# A nanobody against a Maribacter T9SS type A sorting domain-containing protein

A lysine at the very end of the target chain marks one edge of this site. The target, a T9SS type A sorting domain-containing protein from Maribacter, presents it beside a largely hydrophobic patch of strands and loops. The binder is a 113-residue nanobody. All structures and binding effects here are computed, not measured.

Target sequence: MKKLYFILLMGLTLSVYGQDSIDFRNLKNDEISGFKLYPNPATADIVHITTEQNSLKTVRIYDVFGELVLTDRISNKLLDISRLSPGVYVVQVTENQKSINRKLVVK

Starting nanobody: DVQLVESGGGLVQPGGSLRLSCAASESIDDDDVMAWYRQGPGEQRELVAVILIYNSTKYADSVKGRFTISRDNAKNMVYLLMSNLRPEDTAVYYCNRFLEDPWGQGTQVTVSS

The two are predicted to dock like this:
Amino acid sequence: MKKLYFILLMGLTLSVYGQDSIDFRNLKNDEISGFKLYPNPATADIVHITTEQNSLKTVRIYDVFGELVLTDRISNKLLDISRLSPGVYVVQVTENQKSINRKLVVK
Amino acid sequence: DVQLVESGGGLVQPGGSLRLSCAASESIDDDDVMAWYRQGPGEQRELVAVILIYNSTKYADSVKGRFTISRDNAKNMVYLLMSNLRPEDTAVYYCNRFLEDPWGQGTQVTVSS
């Protein structure tokens, strides 16, 4: 019984640490060869994310206050942004343990 | 490089109002994302307000309903109308393009109780 409570408490503390926000003051950009995000401004529901390696990418999109508003994993270059309202966002793309951040304007 | 000069700060009583101005050295386009930030004593700089295309605006929760960002692109000006000011609004206020460098000198706003 005591061991079960301890495991549950550890699990809860880990969940709190997993909140998805970003501090724009400390952004780091790795170099990802051939990285492109287009079109920008985006006027439709789809944008393209391409790189030389074109492997699996994890995409995280943050609003202007650094709150996570969209996540995706893409292997086909296409990112669906239909859920984003018009505005400006920061798109974080991770490929092969390298991360890059770009502003995306949605019209 | 666009140079941005902030002005309009000063000493004001709680509940008072101020209008900050930001003069740009180059044209501000409708597609530019302009922002006001502030830095209080011993604090990190934080986003306060942002203005986007079609004059869409967003505000930090701490100022929502009290502050209004606007712009006049013909005059290369961005404004921050601050109303119902509180002592915690005391800070140096900066204007910039969203997530751009470098920063101007800012304008000091002091709300004394």

Numbering is sequential along each chain, with no antibody scheme. At the start, the binder's Phe98 in CDR3 lies against target Phe24, Val64 and Val88, while its Asp31 and Glu100 form salt bridges to target Lys107 and Lys103, respectively. Every swap is in the binder, and each variant is built on and compared with the reference, the best design so far.

## Variant 1

The p.Val50Met/p.Ile53Glu/p.Tyr59Phe/p.Phe98Met variant is predicted to bind far more loosely. In the reference, CDR2's Val50, Ile53 and Tyr59 meet target Val64, Lys107 and, faintly, Phe65. The variant has no reliable placement, so losing the ring at 98 is only one possible cause.

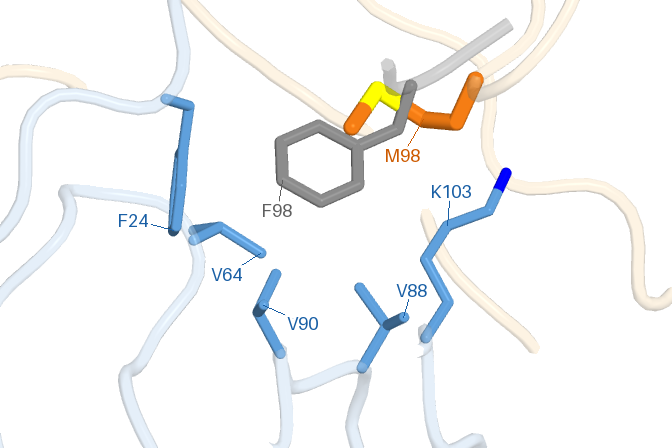
Binder p.Phe98Met, overlaid on the earlier pose near target Phe24, Val64 and Val88, with the old side chain gray, the new one orange and target residues blue. Each close-up shows one of several predicted models, with close polar atoms joined by dashes; the discussion ignores those that don't recur across predictions.

## Variant 2

For p.Phe98Gly/p.Leu99Phe, predicted binding is much weaker than the reference's. Glycine removes the ring that covered target Phe24, Val64 and Val88. A ring one position along, where leucine met target Phe24 and Lys103, apparently cannot compensate, and no trustworthy pose emerges.

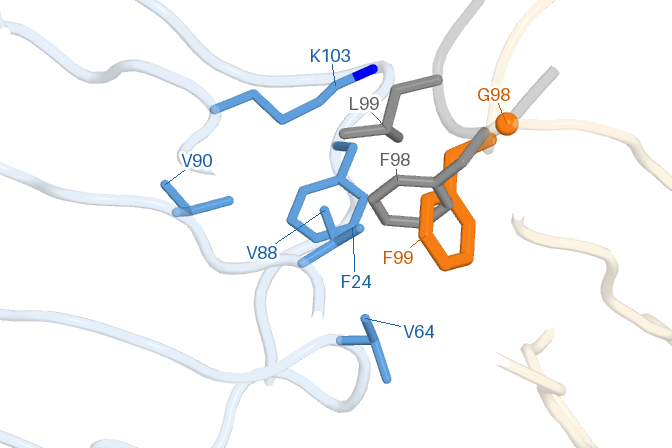
Binder p.Phe98Gly/p.Leu99Phe with target Phe24, Val64, Val88 and Lys103.

## Variant 3

I would sum up the prediction for p.Leu99Glu/p.Glu100Gly as much worse. These CDR3 swaps put a charge where leucine touched target Phe24 and remove the glutamate paired with target Lys103. Either could be costly, but the model cannot settle on a complex.

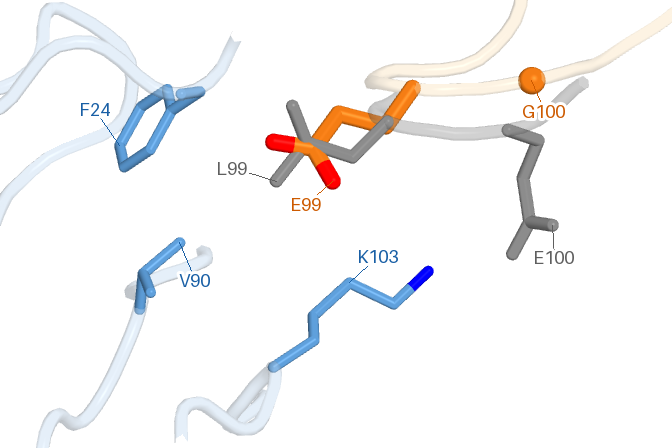
Binder p.Leu99Glu/p.Glu100Gly near target Phe24, Val90 and Lys103.

## Variant 4

Next is p.Tyr59Val/p.Glu100Gln, and the computed verdict is an impaired binder. Position 59 still only grazes target Phe65. Neutral Gln100 loses the salt bridge to target Lys103, and the binder's Phe98 backbone and Leu99 also let go of that lysine. The missing charge is the likelier cause, though it is not isolated.

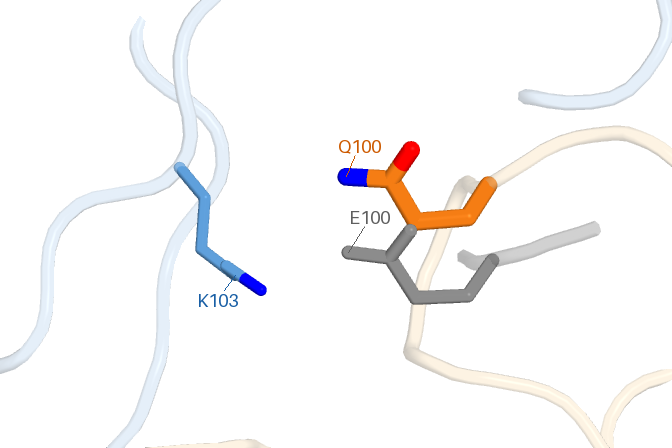
Binder p.Glu100Gln beside target Lys103.

## Variant 5

With p.Asp31Asn/p.Lys58Glu/p.Tyr59Asp/p.Phe98Leu, predicted affinity seems far lower. The swaps neutralize CDR1's partner for target Lys107, put acids in CDR2 positions that brushed target Phe65, and shrink residue 98. Without a dependable pose, I cannot apportion the loss.

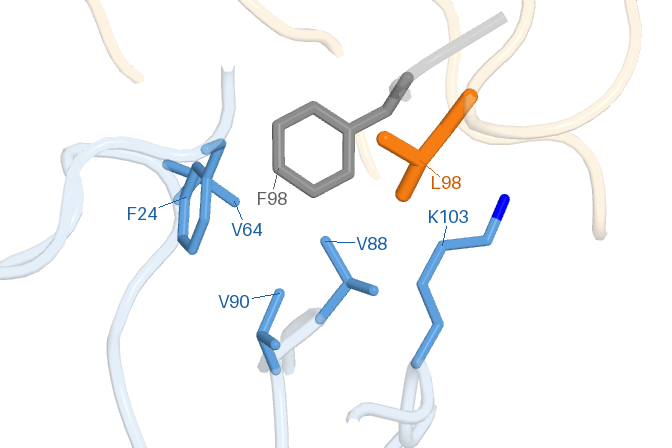
Binder p.Phe98Leu, overlaid on the earlier pose near target Phe24, Val64 and Val88.

## Variant 6

The p.Asp31Gln/p.Ile53Leu/p.Phe98Tyr/p.Leu99Val variant is modelled as binding far more loosely. Both binder residues touching target Lys107 change, while the CDR3 pair against target Phe24 gains a hydroxyl and loses a carbon. Modest as each swap looks, together they leave no credible pose.

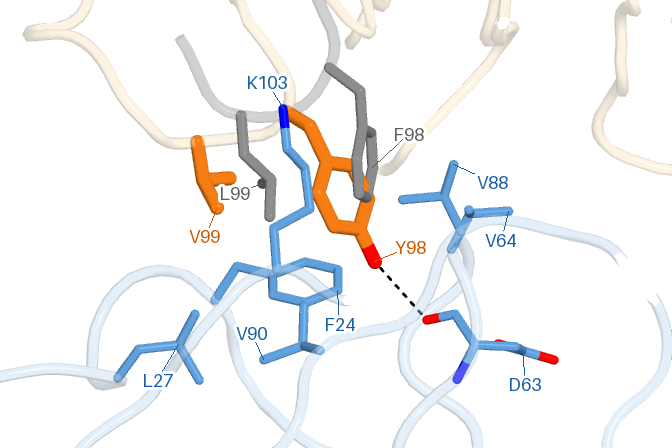
Binder p.Phe98Tyr/p.Leu99Val with target Phe24, Val64, Val88 and Lys103.

## Variant 7

For p.Asp31Ser/p.Val50Leu/p.Ile53Phe/p.Lys58Ala, predicted binding is stronger, and this becomes the reference. Ser31 gives up the salt bridge to target Lys107, but Phe53 lies against that lysine, whose long aliphatic stem can suit a ring. Leu50 keeps target Val64, and Ala58 settles against target Phe65, which lysine only skimmed.

Elsewhere, framework Gln44 gains a hydrogen bond to target Arg25, binder Leu52 reaches target Val105, and binder Leu99 trades target Lys103 for Val90. Better overall packing may outweigh the lost charge pair.

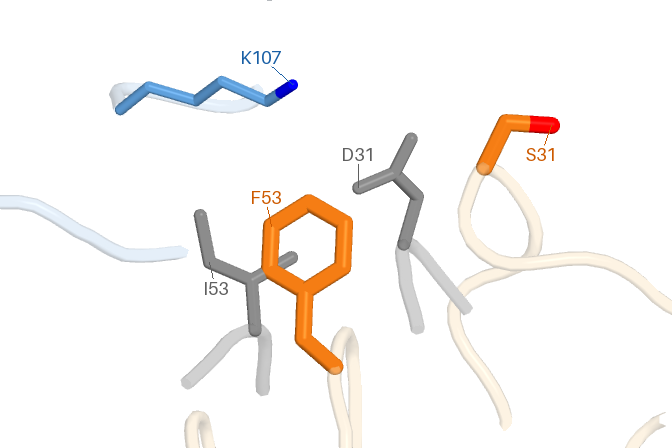
Binder p.Asp31Ser/p.Ile53Phe around target Lys107.

## Variant 8

In short, p.Val33Ser/p.Leu52Gly/p.Tyr59His/p.Phe98Tyr is predicted to be much worse. Ser33 in CDR1 hardly reaches target Val88, Gly52 abandons target Val88 and Val105, and position 59 stays marginal. Tyr98 gains a hydrogen bond to the target's Val64 backbone but loses the one to Lys103, along with the Phe24 contact. Stripping hydrophobic cover from the patch probably contributes.

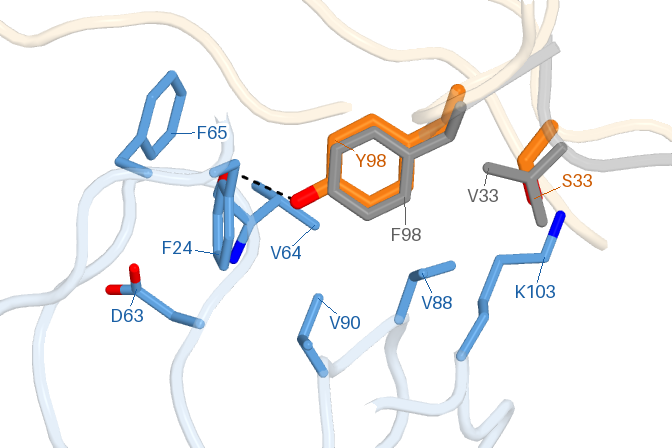
Binder p.Val33Ser/p.Phe98Tyr with target Phe24, Val64, Val88 and Lys103.

## Variant 9

The computed verdict on p.Ala58Arg/p.Phe98Trp is an improved binder, and both swaps carry forward. Trp98 keeps the phenylalanine's contacts and extends to target Tyr89, suggesting room for a broader ring. Arg58 keeps target Phe65, adds Val64 and hydrogen-bonds to the Pro86 backbone, combining a nonpolar stem with a polar tip. Either swap could supply the gain.

Binder Phe53 also picks up target Gly87, Leu52 releases target Val105, and Leu99 returns from target Val90 to Lys103.

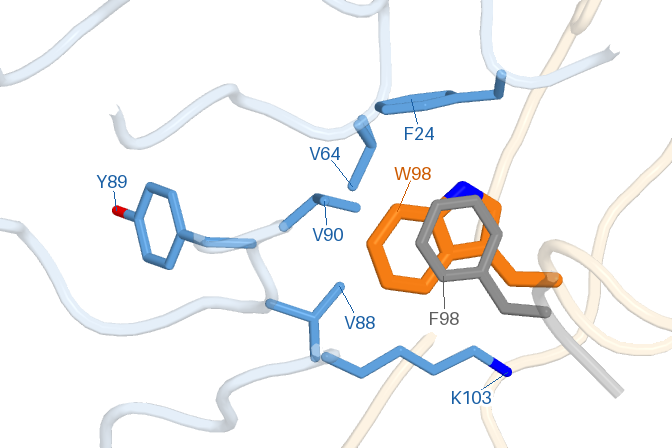
Binder p.Phe98Trp among target Phe24, Val64, Val88, Tyr89, Val90 and Lys103.

## Variant 10

With p.Val33Asn/p.Leu99Ile, computed affinity appears far lower. Asparagine puts a polar amide where valine met target Val88, and isoleucine moves the branch point of the side chain facing target Phe24 and Lys103. The placement is too uncertain to say which matters.

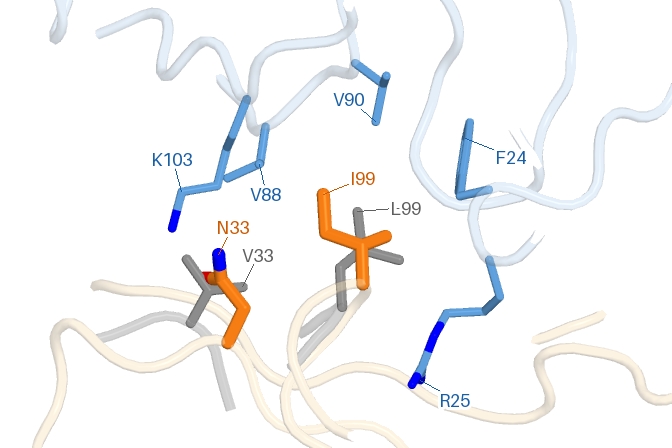
Binder p.Val33Asn/p.Leu99Ile near target Phe24, Val88 and Lys103.

## Variant 11

The p.Ser31Asp variant is predicted to bind more tightly and becomes the reference. Serine had no lasting contact, whereas aspartate restores the salt bridge to target Lys107. This lone swap shows the value of the acid, and implies that variant 7 advanced despite losing it.

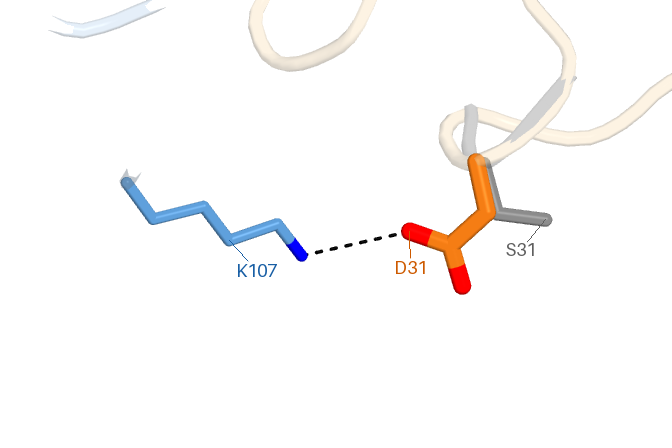
Binder p.Ser31Asp beside target Lys107.

## Variant 12

For p.Val33Leu/p.Trp98Phe, modelled binding is weaker than the reference's. Leu33 touches target Val88 just as valine did. Phe98 retains target Val64, Val88 and the backbone hydrogen bond to Lys103, but no longer covers Phe24, Tyr89 or Val90. That smaller footprint is the likelier explanation.

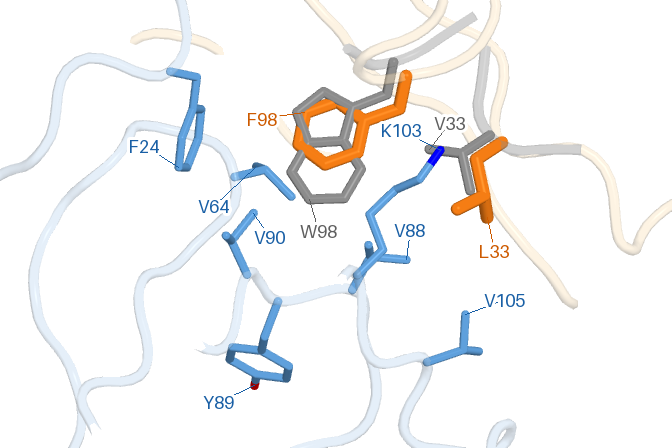
Binder p.Val33Leu/p.Trp98Phe with target Phe24, Val88, Tyr89 and Val90.

## Variant 13

In a word, the prediction for p.Leu50Val is neutral. Either side chain meets target Val64, and a new hydrogen bond from binder Trp98 to that residue's backbone brings no clear benefit. Both aliphatic sizes seem to fit, and the reference keeps Leu50.

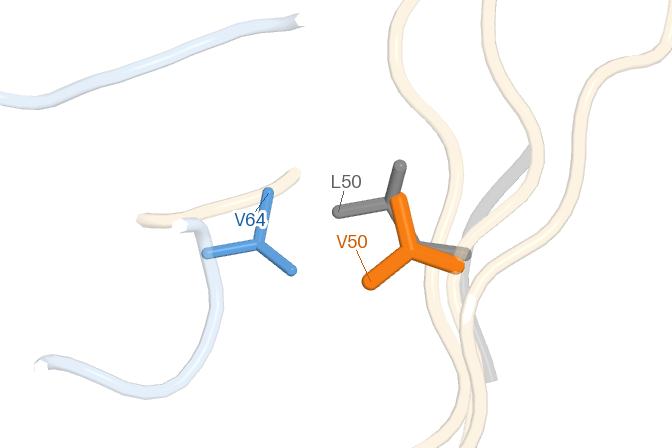
Binder p.Leu50Val beside target Val64.

## Variant 14

For p.Asp31Tyr/p.Tyr59Trp/p.Trp98His/p.Leu99Gly, the computed verdict is a severely impaired binder with no convincing pose. The acid facing target Lys107 goes, and peripheral position 59 grows. CDR3 is left with a smaller, more polar ring and a glycine, which plausibly cover the surface around target Phe24 poorly.

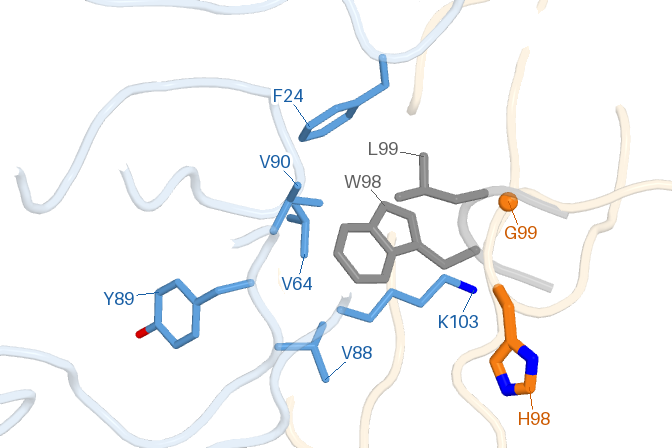
Binder p.Trp98His/p.Leu99Gly, overlaid on the earlier pose near target Phe24, Val88 and Lys103.

## Variant 15

The predicted affinity of p.Asp31Pro/p.Leu50Phe/p.Tyr59Pro/p.Leu99Ala looks far lower. The swaps remove the partner of target Lys107, add bulk by target Val64 and shorten the side chain at target Phe24. The prolines may also strain the binder's backbone, but there is no secure pose to inspect.

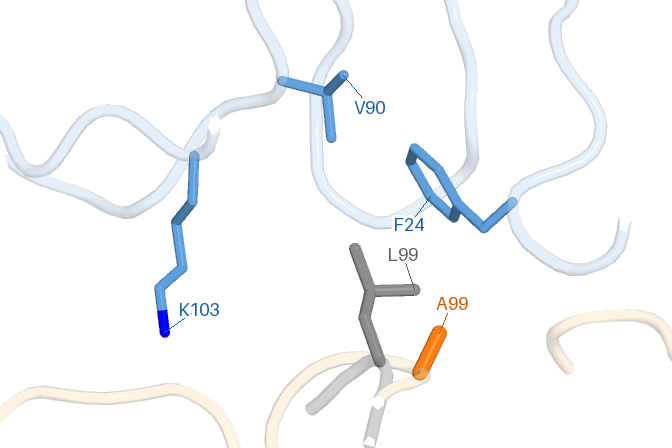
Binder p.Leu99Ala near target Phe24, Val90 and Lys103.

## Variant 16

The p.Leu52Tyr/p.Phe53Ile variant is expected to bind far more loosely. Tyr52 keeps target Gly87 and adds Val88, but Ile53 only skims the end of a stretch that phenylalanine covered: target Pro86, Gly87, Val105 and Lys107. The binder's Asp31 salt bridge and Arg58 hydrogen bond also disappear, suggesting that these CDR2 shapes help seat their neighbors.

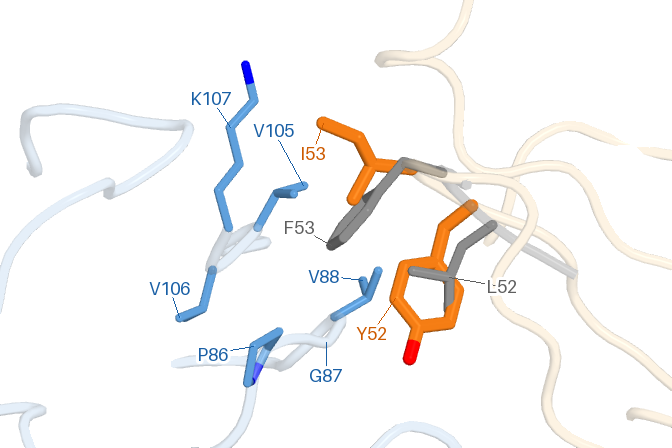
Binder p.Leu52Tyr/p.Phe53Ile along target Pro86, Gly87, Val88, Val105 and Lys107.

## Variant 17

For p.Leu50Tyr/p.Trp98Phe, computed binding is much weaker. Tyr50 still touches target Val64, but Phe98 loses target Tyr89 and Lys103, hydrogen bond included. Binder Phe53, Arg58 and Ala60 also leave target Gly87, Val64 and Phe65, respectively. The drop is steeper than in variant 12, which also has Phe98, so tyrosine may be crowding the interface.

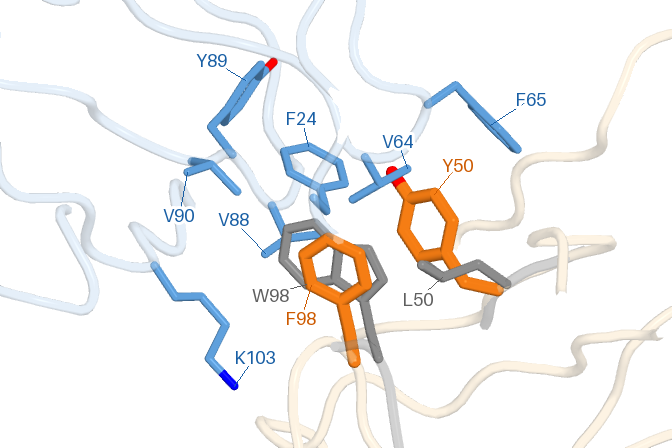
Binder p.Leu50Tyr/p.Trp98Phe with target Val64, Phe65, Tyr89 and Lys103.

## Variant 18

I would sum up p.Leu99Phe as much worse in the prediction. The ring keeps target Phe24 and Lys103 and adds Val90, Asn101 and Arg102, while binder Phe53 reaches target Val106. However, framework Gln44 loses target Arg25, and framework Ala60 loses target Phe65. The extra bulk may tilt the nanobody, buying local contacts at the expense of distant ones.

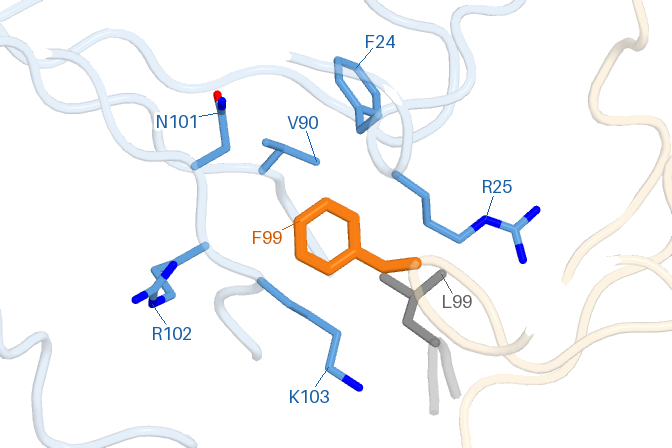
Binder p.Leu99Phe among target Phe24, Arg25, Val90, Asn101, Arg102 and Lys103.

## What the target favors

The best design is variant 11, which carries p.Val50Leu/p.Ile53Phe/p.Lys58Arg/p.Phe98Trp relative to the start. It is predicted to bind far better than the starting nanobody, with a confidently modelled interface.

Final nanobody: DVQLVESGGGLVQPGGSLRLSCAASESIDDDDVMAWYRQGPGEQRELVALILFYNSTRYADSVKGRFTISRDNAKNMVYLLMSNLRPEDTAVYYCNRWLEDPWGQGTQVTVSS

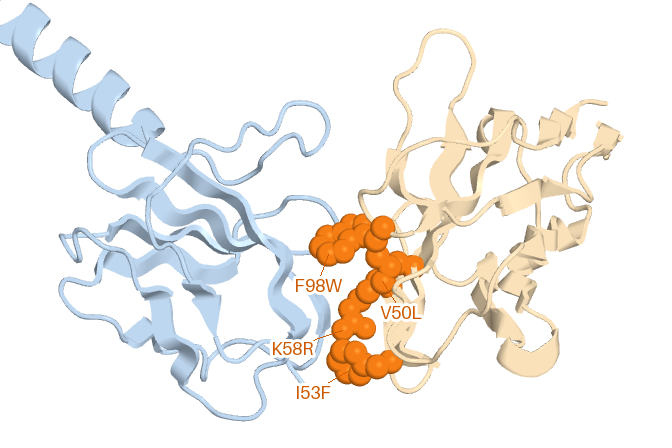
The final complex, with the target pale blue, the binder pale orange and side chains that differ from the start as orange spheres.

The predictions favor a hydrophobic center flanked by acids. On the binder, that means tryptophan at 98 across target Phe24, Val64 and Val88 through Val90, and phenylalanine at 53 between target Pro86 and Lys107. Arginine at 58 suits the Val64–Phe65 loop and reaches the target's Pro86 backbone. Binder Asp31 and Glu100 pair with target Lys107 and Lys103, although only Asp31 is tested alone.

Around these, the predictions favor modest aliphatic side chains on the binder: valine at 33, leucine or valine at 50, and leucine at 52 and 99. Framework Gln44, Leu47 and Ala60 complete the interface along target Arg25, Val64 and Phe65. They argue against phenylalanine at 99 and, less directly because those swaps come in groups, against rings at 50, smaller side chains at 53 or 98, polar residues at 33 and removal of the acid at 100.